The target is an AhpC/TSA family protein from Flavobacteriales, and the chain shown may be one domain of it. The binder is a 63-residue minibinder. All the structures and rankings here come from computation; none of the binding effects has been tested at the bench.

Target sequence: MMKGFHIYLILISVCLACTNQAPENISVKNYPITDTIPIYDFEDLEPLLYTNSDTTYMVNFWAMWCAPCVKELPYFVEYAKSNRNQKTKVIYISLDFPKDIDSKIKPFLKRKNITSKVILLDDPDSNYWIDEIDPNWSGAIPFTIVFNKEKREYFERSFESLQDLENTIHKHFNTN

Starting design: MEKRYKLKKLESDERPPLKLIKFYPDSNVDDPSGSGVISVREFPADTSDEELEKMAEEMQKEL

Co-folded model of the target and the binder:
Amino acid sequence: MMKGFHIYLILISVCLACTNQAPENISVKNYPITDTIPIYDFEDLEPLLYTNSDTTYMVNFWAMWCAPCVKELPYFVEYAKSNRNQKTKVIYISLDFPKDIDSKIKPFLKRKNITSKVILLDDPDSNYWIDEIDPNWSGAIPFTIVFNKEKREYFERSFESLQDLENTIHKHFNTN
Amino acid sequence: MEKRYKLKKLESDERPPLKLIKFYPDSNVDDPSGSGVISVREFPADTSDEELEKMAEEMQKEL
Repeated sequence: MMKGFHIYLILISVCLACTNQAPENISVKNYPITDTIPIYDFEDLEPLLYTNSDTTYMVNFWAMWCAPCVKELPYFVEYAKSNRNQKTKVIYISLDFPKDIDSKIKPFLKRKNITSKVILLDDPDSNYWIDEIDPNWSGAIPFTIVFNKEKREYFERSFESLQDLENTIHKHFNTN
Repeated sequence: MEKRYKLKKLESDERPPLKLIKFYPDSNVDDPSGSGVISVREFPADTSDEELEKMAEEMQKEL
């Protein structure tokens, strides 16, 4: 994918100030976003780890090669579906390999009924971004960040059940 | 006193913008291999950089 290609296409167009500064965004808005898994480095990811809103975000770091990550995924799927958790959004950050997106990751997500946002983090400077995310994080997954504008909690563990997940979140993030 | 912090503006199509002050254990904030952020403080995006600098200088005295 060529970011310069997208910019050059827009620059060649006489109408440079149109909403099409993100031409893949314009083209992608004609298609379901769930058909793509964007590949981010840490600079692209970092804004998603903070919010100024009342929405509670659950950012889960996982990979298909991580058995405890895979075991807990259904709990996040069920948590996100509950009417009681409608102010909560789940974002999955895969540490799988970019070459596996179409052949392995997308089929896996379909089998697991994962419809929430999935991003692949591809940044080789992992010692840097692990420490920038949480200096207490060992870098092991599963790792979940839960936050809104008022509170932020880090969980370096797998959840044992939907009940464990619900109790943990409701203890720290009382229903607003 | 040398700076033990960085200011960073977060922008995304998915989230309203924010500003951060990131604090580090010493003044090697420009060394990518020496990352070791010790705390992060969040501010509204309309907070001026001048105000953030003043707050960061005061806050780093307590690191």

The starting design lays its first strands and the loops between them against a patch of the target centered on E46, P47, L48 and Y50, with E132 at one edge. On the binder, L10 packs against target E46, P47 and Y50, while L18, L20 and V40 also rest on Y50. R15, in the loop after the first strand, hydrogen-bonds to the backbone of target L48 and Y50 and packs on L48 and Y57. Charge pairs surround this core: binder K8 with target E43 and E46, E14 with K117, K22 with E46 and E132, and E42 with R152. Y24 and V37 cover E132, and S12 sits on P47. This design is the first current lead.

The first step makes the double mutation L10F/R15N, and it is a poorer predicted binder than the current lead. In the lead, L10 fills the space over target E46, P47 and Y50, and R15 holds the L48 and Y50 backbone. The model no longer places the variant reliably, so its new contacts cannot be read. Asparagine is much shorter than arginine, which may cost reach, but the two changes cannot be separated. The starting design stays in place.

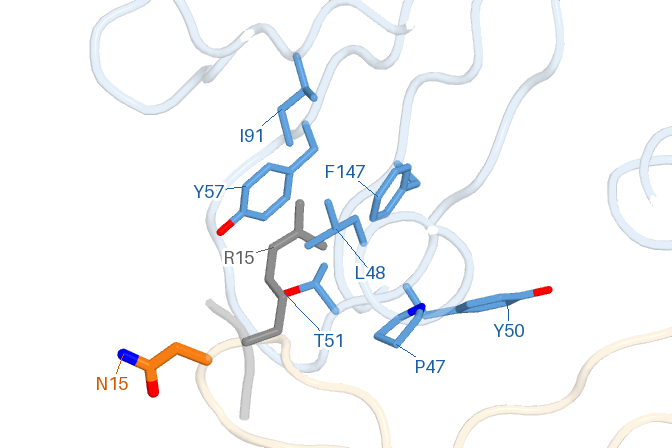
R15N in orange over the original arginine in gray, with the variant laid onto the earlier design's pose and target residues including L48, Y50 and Y57 in blue. Dashes in these pictures mark polar contacts in a single prediction; the description keeps to bonds found in a majority of the models.

The next step tries E11P/R15M, which is expected to leave affinity about where it was. P11, like E11 before it, only grazes target P47. M15 gives up the hydrogen bonds to the L48 and Y50 backbone but still packs on L48 and Y57. Methionine is long and nonpolar, which probably lets it keep that packing. With no gain, the lead is unchanged.

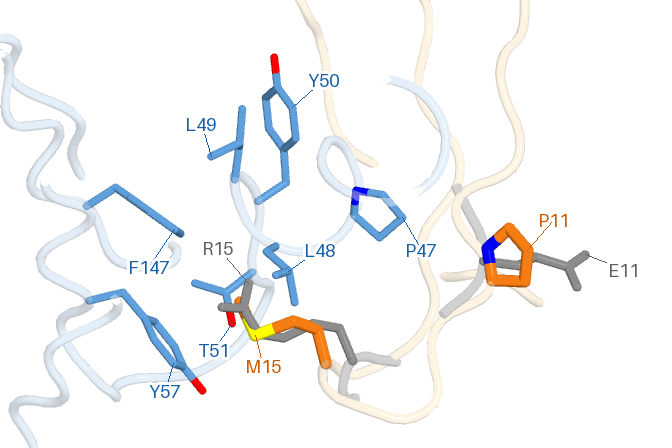
R15M and E11P beside target residues P47, L48, Y50 and Y57.

K8A/L10I comes next, on the first strand, and is expected to reduce affinity. K8 pairs with target E43 and E46 in the lead, and L10 packs beside it on E46, P47 and Y50. The variant has no dependable predicted placement. Alanine carries no charge to pair with the two glutamates, a likely part of the loss, though L10I may contribute too. The lead is kept.

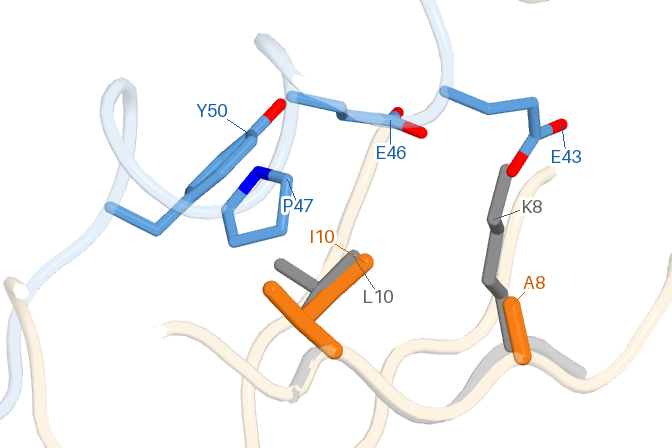
K8A and L10I laid onto the earlier design's pose, near target residues E43, E46, P47 and Y50.

In the following step R15V stands alone, and the result is a poorer predicted binder. R15 is the loop residue that reaches the L48 and Y50 backbone and packs on L48 and Y57; with valine there, the model cannot settle on a binding arrangement. Valine is short and cannot form the side chain's hydrogen bonds, so it probably replaces neither role. R15 remains.

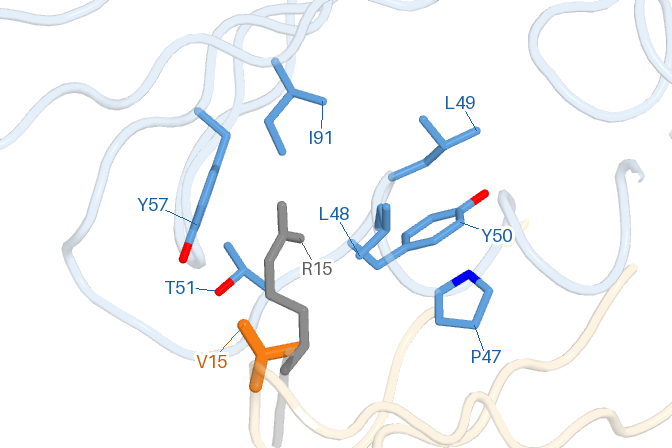
R15V laid onto the earlier design's pose, with target residues L48, Y50 and Y57 among those drawn.

Two loop residues become lysine together in S12K/V37K, a change expected to reduce affinity. Before the change, S12 packs on target P47 and V37 packs on E132. Afterwards neither position has a trustworthy predicted contact. A lysine might have been expected to pair with E132, but nothing in the prediction shows that it does, and the contacts do not say which mutation does the harm. The lead carries on unaltered.

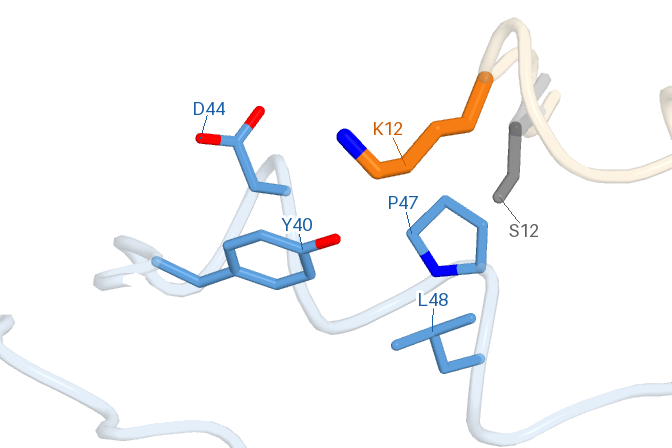
S12K near target residues Y40, D44, P47 and L48.

L20N, on the second strand, is a poorer predicted binder than the current lead. L20 packs on the ring of target Y50, and the asparagine variant is not placed with confidence. Swapping a nonpolar side chain for a polar one against an aromatic ring is a plausible cause. L20 is retained.

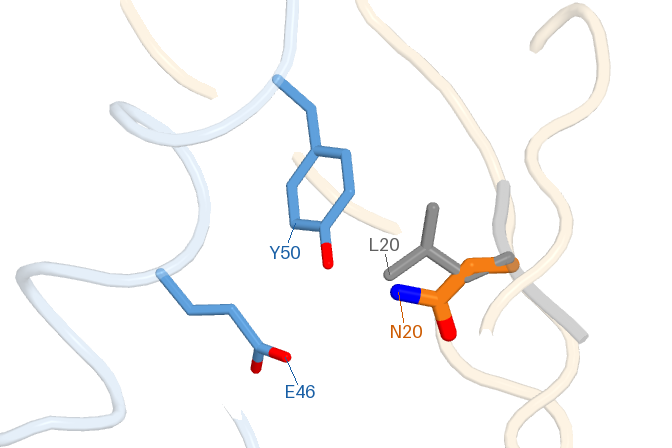
L20N laid onto the earlier design's pose, beside target residues E46 and Y50.

E14R/G36A changes two loops at once, and affinity is expected to fall. E14 packs on target L48 and K117 and forms a salt bridge with K117, while G36 lightly touches D131 and E132. The variant's binding pose is uncertain. Arginine would set positive charge against positive K117, which likely hurts, but the part played by G36A is unknown. Both original residues stay.

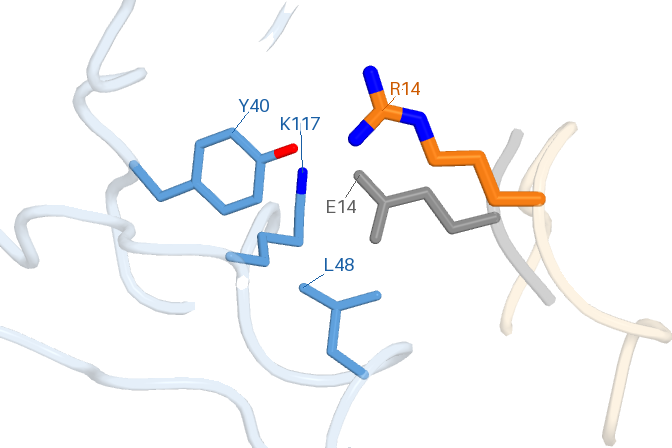
E14R laid onto the earlier design's pose, with target residues Y40, L48 and K117.

R15Q returns to the arginine position and is also a poorer predicted binder. The lead's hydrogen bonds to the L48 and Y50 backbone and its packing on L48 and Y57 are not reliably replaced. Glutamine is polar but shorter than arginine and uncharged, so it may lack both arginine's reach and methionine's nonpolar character. The lead does not change.

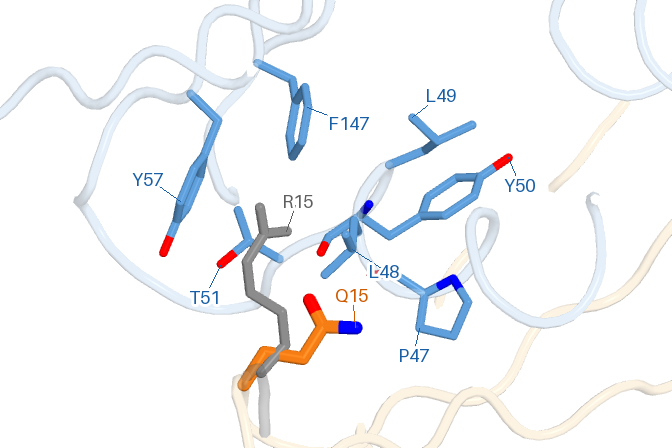
R15Q laid onto the earlier design's pose, near target residues including L48, Y50 and Y57.

L18I/L20V reshapes two neighboring nonpolar positions on the second strand, and the pair is a better predicted binder than the current lead. I18 keeps its packing on target Y50 and T51 but leaves N52, and V20 now only brushes Y50. K22 gains packing on Y50, while K8 loses its salt bridge with E43 and R15 its hydrogen bond to the Y50 backbone. On contacts alone this looks like a loss, so they do not explain the gain. Both mutations are carried forward.

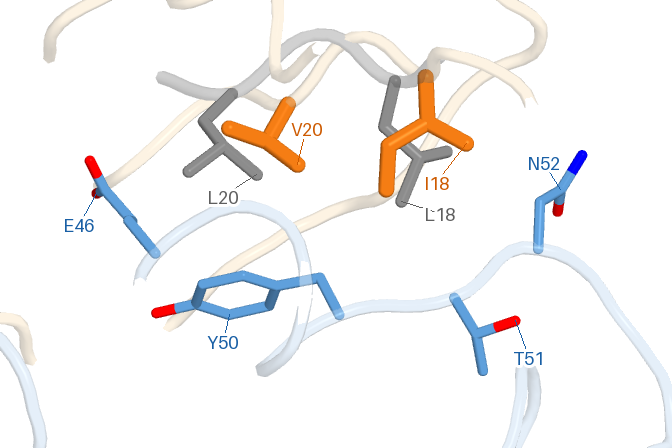
L18I and L20V around target residues E46, Y50, T51 and N52.

On this new lead, E11R reverses the charge of a first-loop residue and is predicted to bind about equally well. Both E11 and R11 make only slight contact with target P47, which fits the lack of effect. E11 stays.

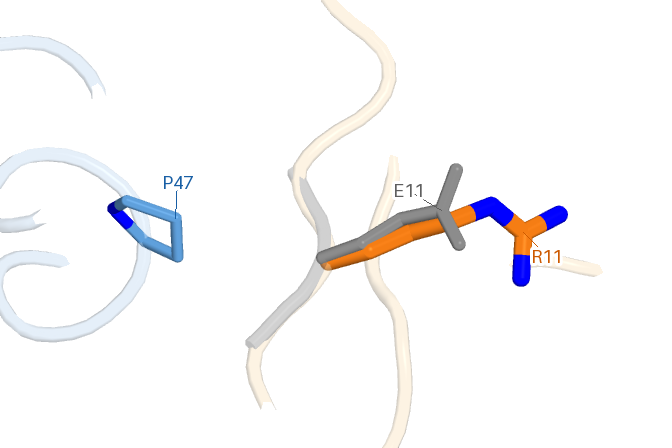
E11R next to target residue P47.

L10F/M59L pairs the first strand with the helix, and it is expected to reduce affinity. L10 packs on target E46, P47 and Y50, whereas M59 has no lasting target contact. The model gives no settled pose for the variant. Phenylalanine is bulkier than leucine and may not fit the same space, but M59L could also matter. The lead is kept.

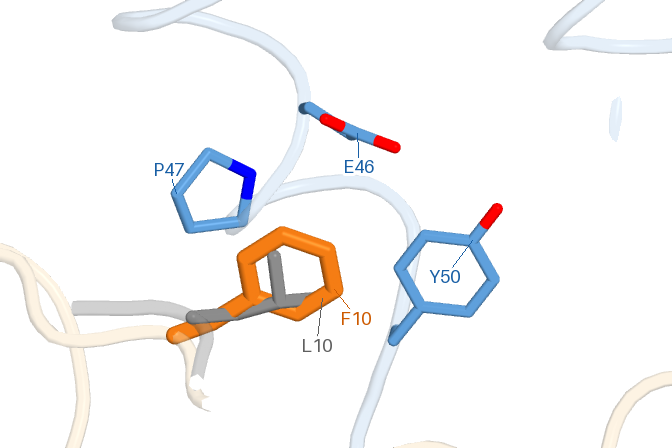
L10F beside target residues E46, P47 and Y50.

E11D/S12N makes two small changes in the first loop, yet it is a far poorer predicted binder. E11 barely meets target P47 and S12 packs on it; in the variant, neither contact can be read with confidence. Such modest contacts do not account for so large a drop, and the two mutations are not separated. Neither is adopted.

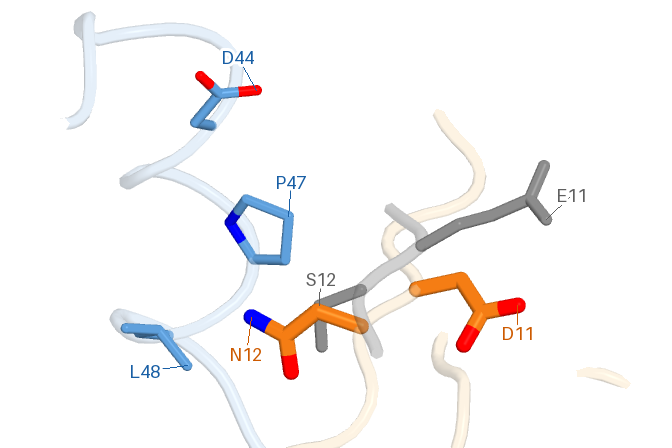
E11D and S12N near target residues D44, P47 and L48.

S33Y/E42V joins a loop change to one on the third strand, and it is expected to enhance affinity. E42 packs on target Y50 and pairs with R152; V42 gives up that salt bridge and packs on Y50 and N52. Y33, like S33, has no steady target contact, and R15 regains its hydrogen bond to the Y50 backbone. A nonpolar side chain may suit the Y50 surface better than a charged one, though the share due to each mutation is unknown. Both join the lead.

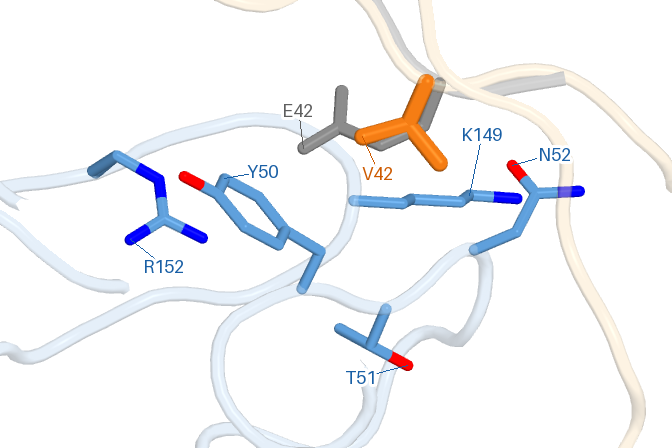
E42V near target residues Y50, N52 and R152.

E14H is tried alone and is a poorer predicted binder. In the current lead E14 hydrogen-bonds to target Y40, packs on L48 and K117 and forms a salt bridge with K117. H14 keeps no steady contact with the target. Losing the negative charge opposite K117 is a likely reason. E14 is retained.

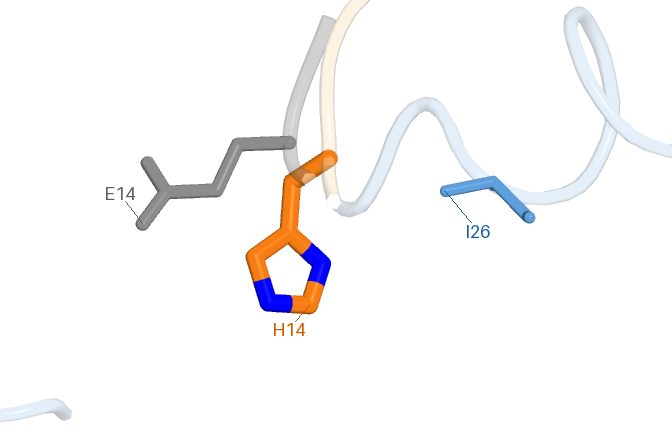
E14H with the old binder laid onto the new pose, and target residue I26 drawn.

G34L, in the loop before the third strand, is a better predicted binder than the current lead. G34 has no steady target contact, while L34 lightly touches Y128 and E132. Its neighbor S35 now packs on Y128, although E14 loses its hydrogen bond to Y40. The added nonpolar side chain may help cover this edge of the site. G34L is carried forward.

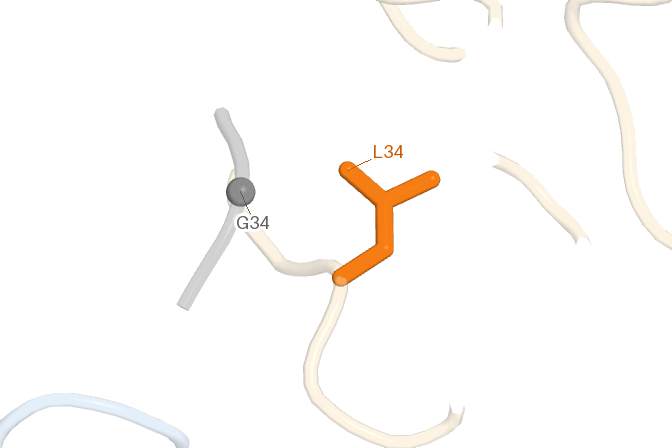
G34L with the old binder laid onto the new pose, and no target residue close enough to be drawn.

P44Q, in the loop after the third strand, is expected to reduce affinity by a large margin. Proline and glutamine alike make only light contact with target N52, so the interface does not explain the drop. P44 stays.

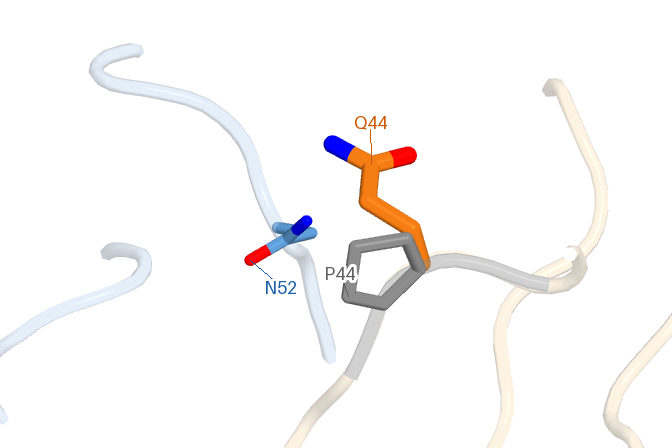
P44Q near target residue N52.

V42K puts a charge back on the third strand and is a far poorer predicted binder. V42 packs on target N52 in the current lead. K42 forms salt bridges with E46 and E132, packs on Y50 and hydrogen-bonds to the E132 backbone, but the binder takes a different pose. The new charge pairs evidently do not make up for that change in the prediction. V42 is kept.

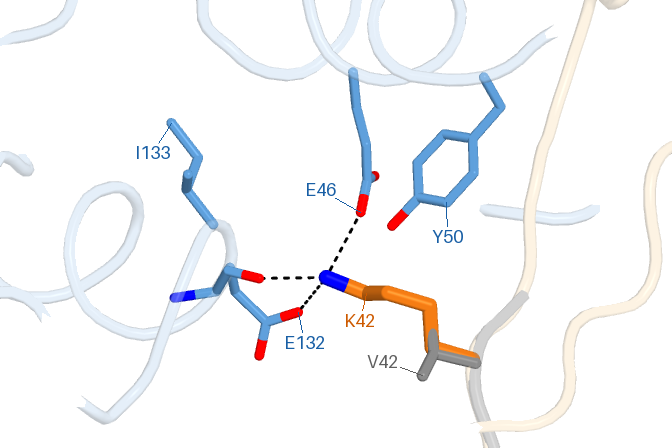
V42K with the old binder laid onto the new pose, near target residues E46, Y50, E132 and I133.

V37N, in the loop leading to the third strand, also brings a large expected loss of affinity. V37 packs on target E132, while N37 packs on Y154 in a shifted pose. K6 and K8 pick up salt bridges with E132 and S12 packs on P47, but Y24 loses both its packing and its hydrogen bond at E132, and E14 no longer packs on K117. Replacing a nonpolar side chain with a polar one may be what unsettles this edge. V37 remains in the lead.

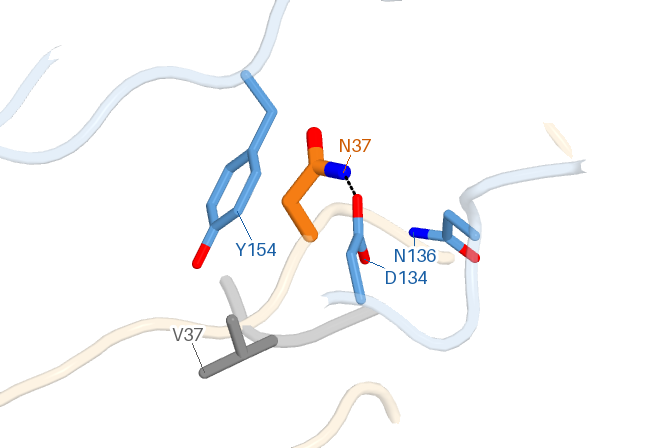
V37N with the old binder laid onto the new pose, near target residues D134, N136 and Y154.

E11I places a nonpolar residue in the first loop and is a better predicted binder than the current lead. I11 itself still only skims target P47. Around it, S12 now packs on P47 and E14 regains its hydrogen bond to Y40. These neighboring gains may contribute, though I11's own contact does not explain the improvement. The mutation is adopted.

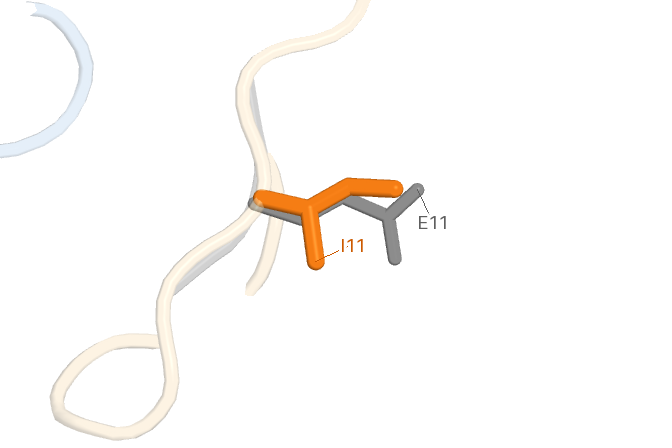
E11I in the first loop, with no target residue close enough to be drawn.

The best design overall is this last one, which combines E11I, L18I, L20V, S33Y, G34L and E42V. It is a far better predicted binder than the starting design, and its modelled interface is confident.

Final design: MEKRYKLKKLISDERPPIKVIKFYPDSNVDDPYLSGVISVRVFPADTSDEELEKMAEEMQKEL

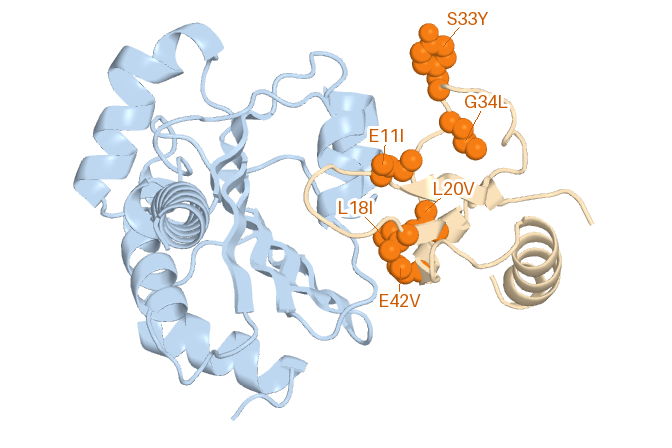
The whole final complex, with the target in pale blue, the binder in pale orange and the side chains that differ from the start as orange spheres.

For this target, the predictions favor a nonpolar binder surface around Y50, ringed by well-placed charges. L10 covers E46, P47 and Y50; phenylalanine and isoleucine there both appear in poorer designs, but always with a second mutation, so leucine is the safer choice rather than a proven need. Positions 18 and 20 accept branched nonpolar side chains as a pair, while asparagine at 20 is unfavorable. Position 42 favors valine over lysine, even though lysine finds acidic partners.

Position 15 needs a long side chain that can pack on L48 and Y57. Arginine does this and also holds the L48 and Y50 backbone; methionine, tested alongside E11P, holds even, while valine and glutamine alone fall short. E14 should stay acidic opposite K117, since histidine alone is poorer and arginine fares no better in a double mutation. K8 and K22 offer positive charge to E46, and K22 also reaches E132, but K22 is never varied and K8 only together with L10.

Along the E132 edge, the predictions favor keeping V37 nonpolar and Y24 in place, with leucine at 34 beside them. Position 11 tolerates several side chains and does best with isoleucine; the poor result for aspartate is tied up with S12N. P44 is best left alone, although its contacts do not show why. The main things to avoid are polar replacements in the nonpolar patch, positive charge facing K117, and the assumption that an added salt bridge will pay for a displaced pose.